Q: The target is shikimate kinase from Deinococcus: MALVLIGPVATGKTTLAKLLAAATGKPHVSLDDTRWIHYPEQGYRPEKARAFIEKQDFLGLAHYWHTFDLHNIRRTLEANPEGVLDFGGGHTLFFEGEEATALKALLEPHAVILVLPTKDREQSRKILRSRIHAQGEHPEEIYRLNDLMLDSTLNVELSNFVLYTEGESPEQSVQRILEFLRQDTSQL

The starting minibinder is: SKSTLSKESLSFLKFLLKNVDGPTPSSSALMVLPDFSPDDQEQFLGSLDDEDREEVIEFLRERAQ

All structures and binding effects here are computed predictions, not measurements.

I'm worried p.Glu8Met + p.Val20Ile + p.Asp40Glu + p.Arg63Lys might wreck binding. Should I be? Binder Glu8 touches target Gln56 and Pro139; Val20, target Val9, Ala10 and Gln135. Asp40 lies near like-charged target Glu54, and Arg63 grazes target Trp36.

A: Yes, binding is predicted to worsen sharply. No reliable pose emerges, and no single mutation can be blamed.

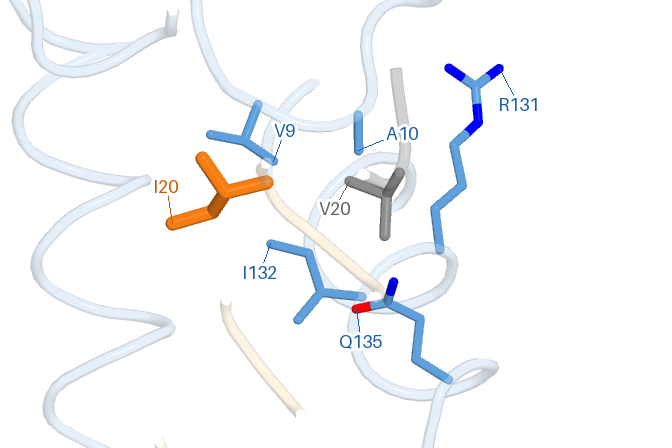
Binder p.Val20Ile overlaid on the earlier pose near Val9, Ala10 and Gln135, with the old side chain gray, the new orange and target residues blue. Only one of the repeated predictions is pictured each time, with dashes for its possible hydrogen bonds; only those that persist from model to model count as bonds in the text.

Q: Suppose p.Phe36Lys were present, replacing a loop ring against target Arg50 and Ile53. Would this be a poorer binder?

A: Yes, a much poorer one is predicted, with no dependable pose. Lysine probably covers Ile53 badly and brings positive charge beside Arg50.

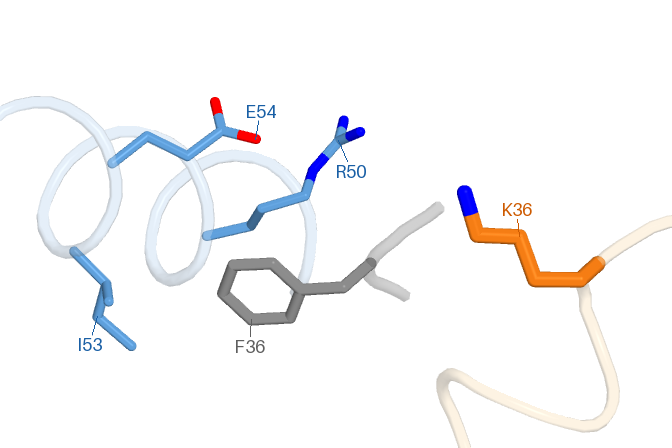
Binder p.Phe36Lys overlaid on the earlier pose near target Arg50 and Ile53.

Q: Binder Leu13, in helix 1, rests on target Ile53. Is binding enhanced by p.Leu13Tyr?

A: No, predicted binding is diminished, and the placement is uncertain. Tyrosine may be too bulky or polar here.

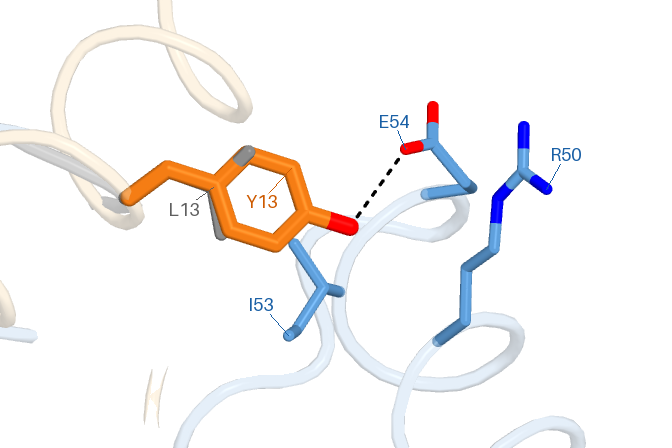
Binder p.Leu13Tyr near target Arg50, Ile53 and Glu54.

Q: Binder Met31, in helix 2, touches target Arg35, Trp36, Tyr39 and Tyr44. Does p.Met31Tyr sacrifice binding strength?

A: No, predicted strength improves, making this the incumbent. Tyr31 touches only target Trp36, which binder Val32 now also reaches, while binder Lys18 and Asp21 lose contacts. Aromatic packing may help, though the contacts alone don't explain the gain.

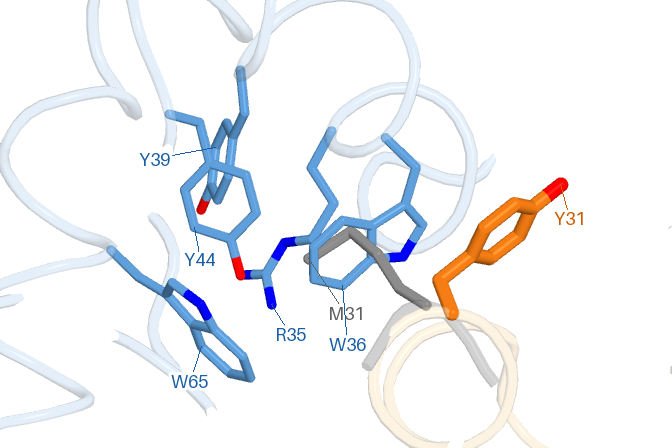
Binder p.Met31Tyr near target Arg35, Trp36, Tyr39 and Tyr44.

Q: Binder Glu8, in helix 1, sits against target Gln56 and Pro139. Does p.Glu8His retain, exceed or fall short of the incumbent's binding?

A: It falls short in the prediction. Histidine keeps both contacts, hydrogen-bonds to target Gln56 and reaches Phe58, so the contacts leave the decline unexplained.

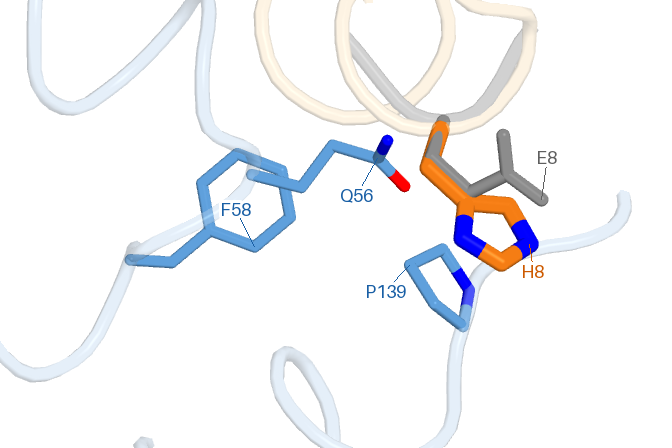
Binder p.Glu8His near target Gln56, Phe58 and Pro139.

Q: I only have budget for improvements. Does p.Ser11Arg + p.Lys18Asn + p.Asn19Pro + p.Ser28Thr qualify? Binder Ser11 hydrogen-bonds to target His138 and Glu137's backbone. Lys18 brushes target Gln135, Asn19 has no stable partner, and Ser28 skims target Asp32, Arg35 and Trp36.

A: It qualifies; predicted binding goes up, and all four carry forward. Arg11 salt-bridges target Glu137 and touches Pro139, Asn18 makes a backbone hydrogen bond with target Gln135, and Thr28 meets target Trp36 and Trp65. Charge pairing, extra packing or a proline-stiffened loop could each contribute.

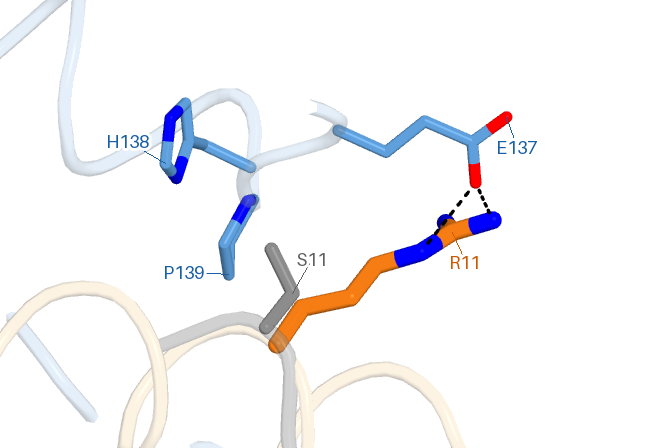
Binder p.Ser11Arg near target Glu137, His138 and Pro139.

Q: Should I worry about p.Ser27Leu? In the binder's helix 2, Ser27 hydrogen-bonds to target Asp33 and Asp32's backbone.

A: Yes, predicted binding drops steeply. Leucine merely rests on target Asp33, and binder Asp35 loses its salt bridge to target Arg50. This acidic spot probably needs serine's hydroxyl.

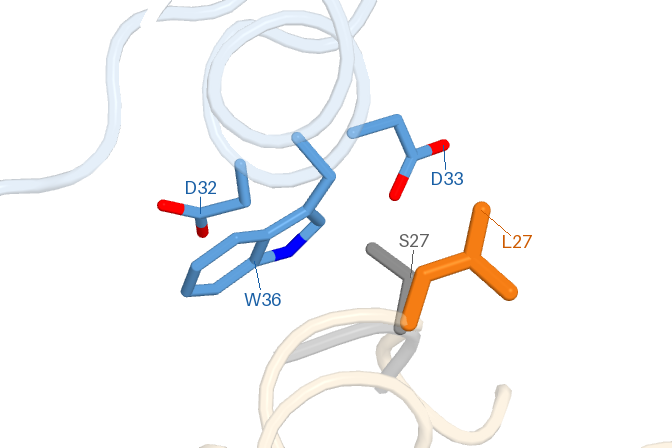
Binder p.Ser27Leu near target Asp32 and Asp33.

Q: Would p.Ser6Gly + p.Ser9Ala + p.Phe15Leu + p.Asp35Lys make a poorer binder? Ser6 and Ser9 hydrogen-bond to target Gln56 and Ile53's backbone, respectively. Phe15 touches target Val9, His138 and Ile142, and Asp35 pairs with target Arg50.

A: Yes, far poorer by prediction, without a trustworthy pose. Lost hydroxyls, reduced packing and lysine facing target Arg50 are all plausible causes.

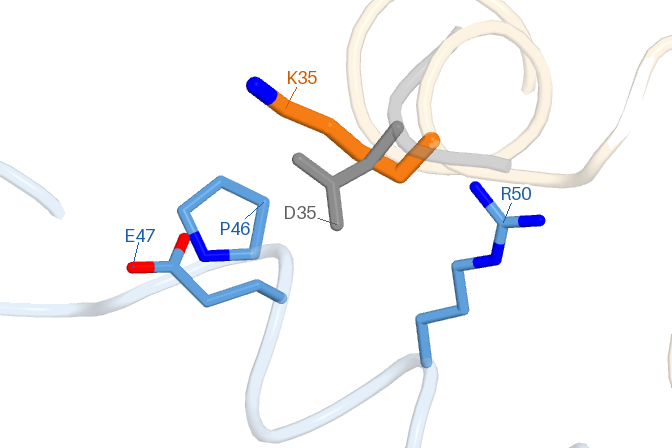
Binder p.Asp35Lys near target Pro46, Glu47 and Arg50.

Q: Is binding enhanced by p.Phe12Pro + p.Leu16Trp + p.Val20Met + p.Ser27Thr? Binder Phe12 contacts target Ile53, Phe58, Leu61 and Ile142; Leu16, target Trp65; Val20, target Ala10, Arg131, Ile132 and Gln135; and Ser27, the target's two aspartates.

A: No, it is predicted to be greatly diminished, with no settled pose. Proline could disrupt helix 1 and tryptophan could crowd the interface, but neither is isolated.

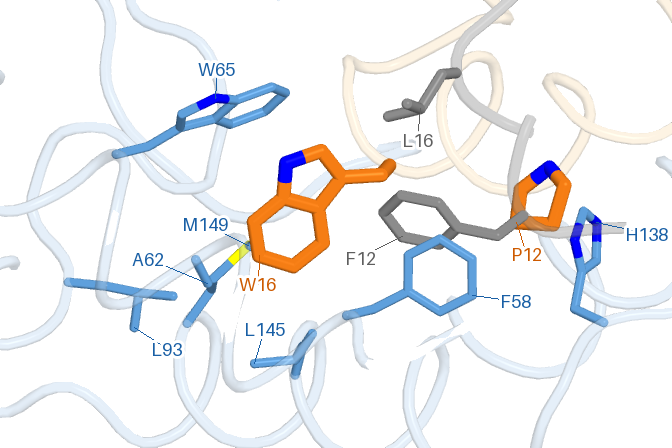
Binder p.Phe12Pro + p.Leu16Trp near target Phe58, Trp65 and Leu145.

Q: Does p.Ser9Leu + p.Asn18Tyr + p.Val20Asp + p.Asp21Asn sacrifice strength? Binder Ser9 and Asn18 hydrogen-bond with target Ile53 and Gln135, Val20 packs around target Ala10, and Asp21 bonds to the backbone of target Ala10 and Gly12.

A: Yes, much predicted strength is sacrificed, and the pose is unresolved. Among several possibilities, that target loop's backbone amides may prefer a negative charge at binder position 21.

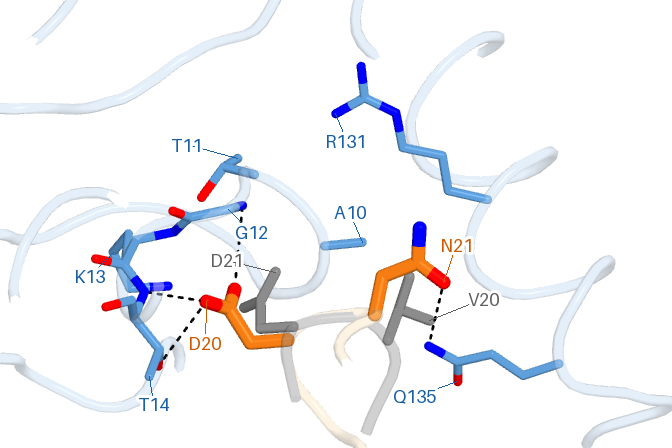
Binder p.Val20Asp + p.Asp21Asn near target Ala10, Gly12 and Gln135.

Q: How does p.Val20Pro + p.Leu33Ile + p.Pro38Lys + p.Ser47Thr compare with the incumbent? Only binder Val20 has steady contacts, with target Ala10, Arg131, Ile132 and Gln135.

A: It exceeds it in predicted binding and takes over. Pro20 lies against target Val9, Ala10 and Gln135, and binder Asp21 gains packing on Ala10. Proline may preorganize the loop, although the other three, still without stable contacts, could help the fold.

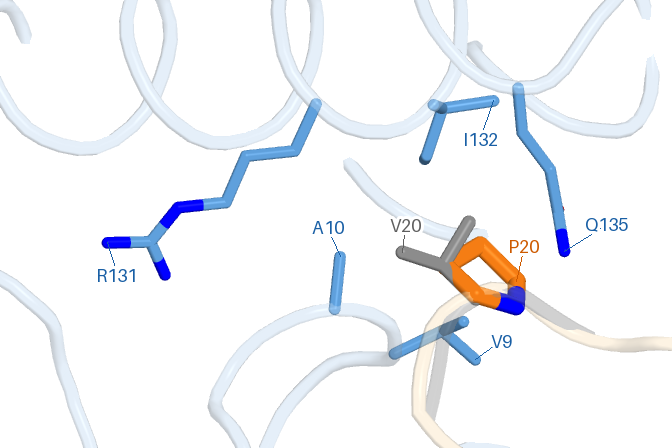
Binder p.Val20Pro near target Val9, Ala10 and Gln135.

Q: Does p.Glu8Ser + p.Arg11Ser + p.Ser27Lys + p.Ala29Gly earn my budget? Binder Glu8 touches target Gln56, Arg11 pairs with target Glu137, Ser27 bonds to target Asp32 and Asp33, and Ala29 has no regular partner.

A: It doesn't; predicted binding plunges, leaving no credible pose. Removing the salt bridge and Ser27's hydroxyl may contribute, as may glycine loosening helix 2.

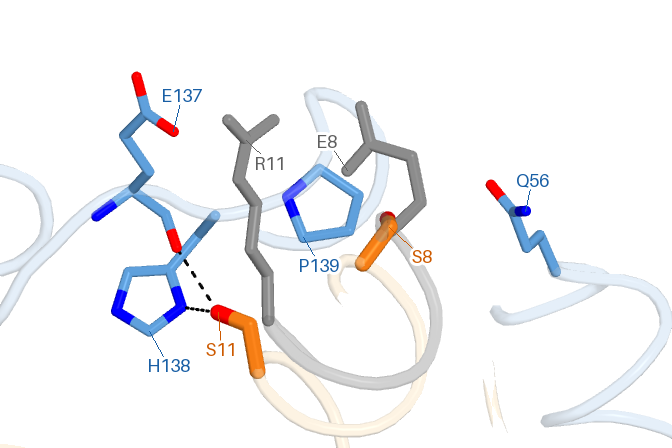
Binder p.Arg11Ser + p.Glu8Ser near target Gln56, Glu137 and Pro139.

Q: Should p.Ser27Leu worry me on this incumbent, where Ser27 still bonds to target Asp32 and Asp33?

A: Yes, binding is predicted to worsen, less severely than before. Leucine again only touches target Asp33. Binder Thr28 picks up a hydrogen bond to target Asp32's backbone, apparently too little compensation.

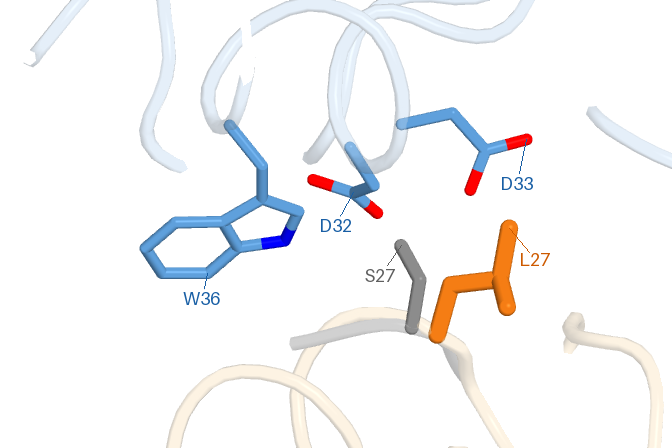
Binder p.Ser27Leu near target Asp32, Asp33 and Trp36.

Q: Binder Asp35, in helix 2, touches target Pro46 and makes a salt bridge and backbone hydrogen bond with Arg50. Would p.Asp35Glu make a poorer binder?

A: No, it is predicted to be about as good, so the incumbent stays. Glutamate loses the salt bridge and nears like-charged target Glu47, but keeps the backbone bond and packs against Pro46 and Arg50. That packing may offset the loss.

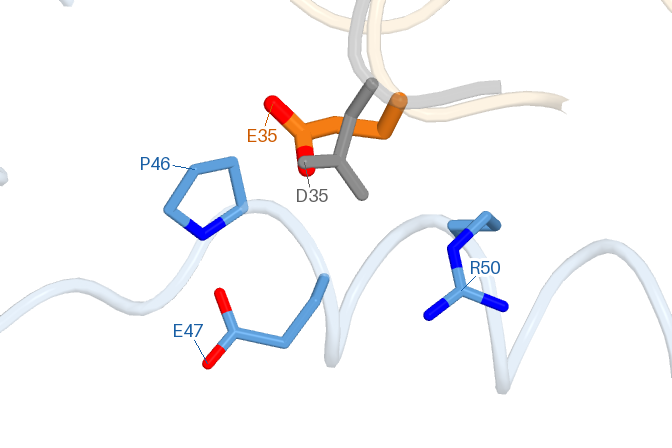
Binder p.Asp35Glu near target Pro46, Glu47 and Arg50.

Q: Is binding enhanced by p.Phe12Ile + p.Phe15Gln + p.Asp21Tyr + p.Ser27Ala? Both binder phenylalanines touch target Ile142, Asp21 bonds to the backbone of target Ala10, Thr11 and Gly12, and Ser27 to the target's aspartates.

A: No, the prediction is far weaker, with no convincing pose. Removing two rings and two polar anchors together probably costs too much.

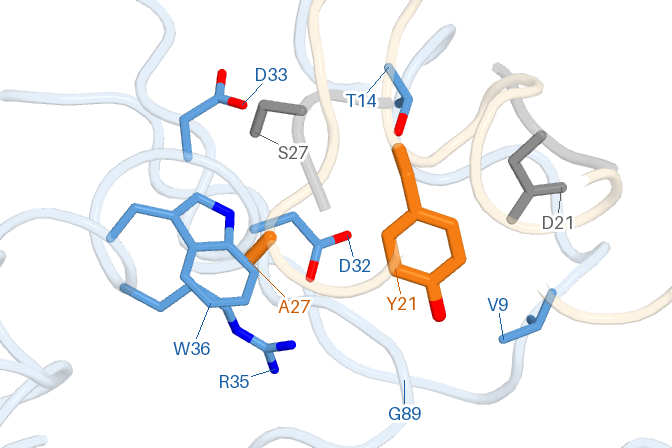
Binder p.Asp21Tyr + p.Ser27Ala overlaid on the earlier pose near target Val9, Thr14, Asp32 and Asp33.

Q: Does p.Glu8Lys + p.Arg11Leu + p.Ser27Leu + p.Tyr31Gln sacrifice strength? The old residues meet target Gln56, Glu137, the aspartate pair and Trp36, respectively.

A: Yes, predicted strength falls. Lys8 gains a salt bridge to target Glu141 and Gln31 still touches target Trp36, but Leu11 cannot pair with target Glu137, and Leu27 lacks serine's hydrogen bonds. That last mutation is already unfavorable alone, so the others' effects are unclear.

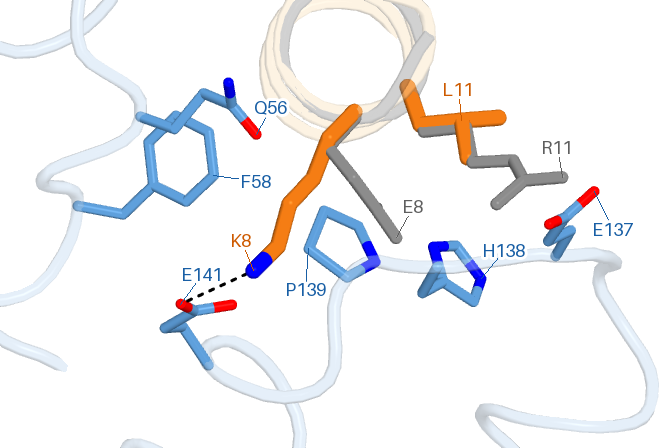
Binder p.Glu8Lys + p.Arg11Leu near target Gln56, Glu137 and Glu141.

Q: Where does p.Arg11Phe + p.Pro19Leu + p.Asp35Asn + p.Phe36Met stand against the incumbent? Binder Arg11 and Asp35 pair with target Glu137 and Arg50, Pro19 brushes target Gln135, and Phe36 covers target Arg50 and Ile53.

A: It falls far short in predicted binding, and cannot be placed reliably. Losing both charges, the proline or the ring could each matter.

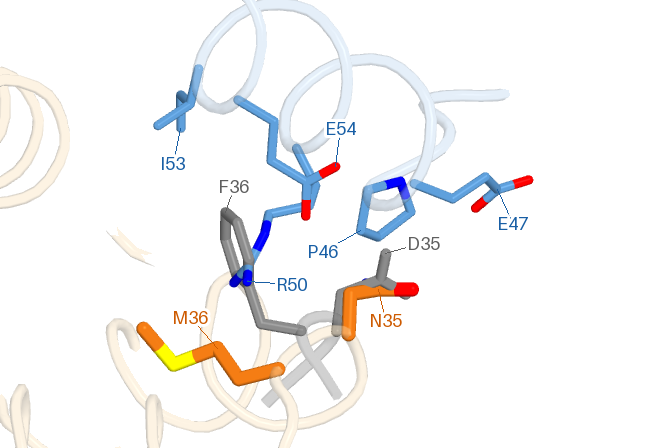
Binder p.Asp35Asn + p.Phe36Met near target Pro46, Arg50 and Ile53.

Q: Is p.Ser6Arg + p.Glu8Ile + p.Tyr31Phe + p.Asp35Glu worth my budget? Binder Ser6 and Glu8 contact target Gln56, Tyr31 rests on target Trp36, and Asp35 pairs with target Arg50.

A: It isn't; predicted binding drops heavily, with no clear pose. Since p.Asp35Glu is tolerated alone, suspicion falls on the other three or the combination.

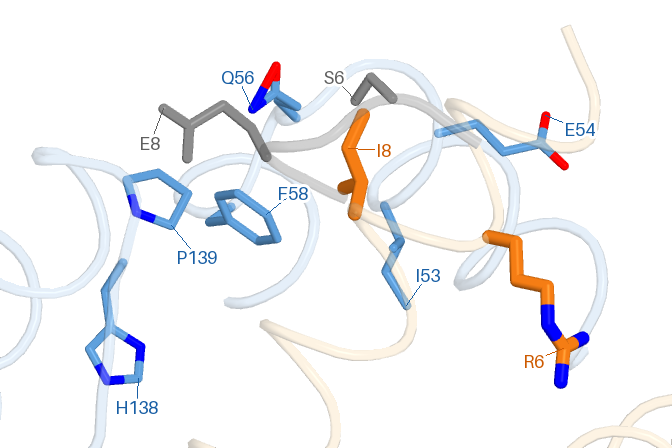
Binder p.Glu8Ile + p.Ser6Arg near target Gln56, Phe58 and Pro139.

Q: Which design comes out best?

A: The incumbent, carrying p.Ser11Arg + p.Lys18Asn + p.Asn19Pro + p.Val20Pro + p.Ser28Thr + p.Tyr31's parent mutation p.Met31Tyr + p.Leu33Ile + p.Pro38Lys + p.Ser47Thr. It has a confidently modelled interface and is predicted to bind far better than the start.

Its sequence is: SKSTLSKESLRFLKFLLNPPDGPTPSSTALYVIPDFSKDDQEQFLGTLDDEDREEVIEFLRERAQ

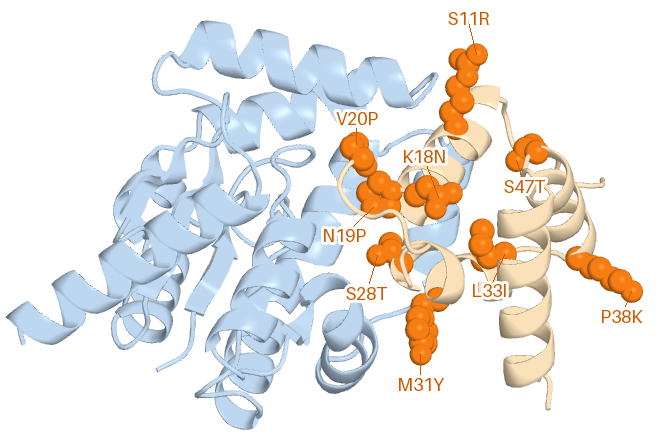
The final complex, with the target pale blue, the binder pale orange and side chains differing from the start as orange spheres.

Q: What does this target want from a binder?

A: Single mutations show the predictions favoring binder Tyr31 against target Trp36, Leu13 and Phe36 against target Ile53, and Ser27's small hydroxyl beside target Asp32 and Asp33. Binder position 35, by target Arg50, accepts either acid.

With less direct support, they favor hydrophobic binder Phe12, Phe15 and Leu16 across the target's Phe58, Ile142 and Trp65 surface, positive Arg11 by target Glu137, and Pro20 and Asp21 at the target's Val9–Gly12 loop.

They disfavor lysine at binder position 36, tyrosine at 13, leucine at 27, histidine at 8 despite its added contacts, and replacing several anchors at once.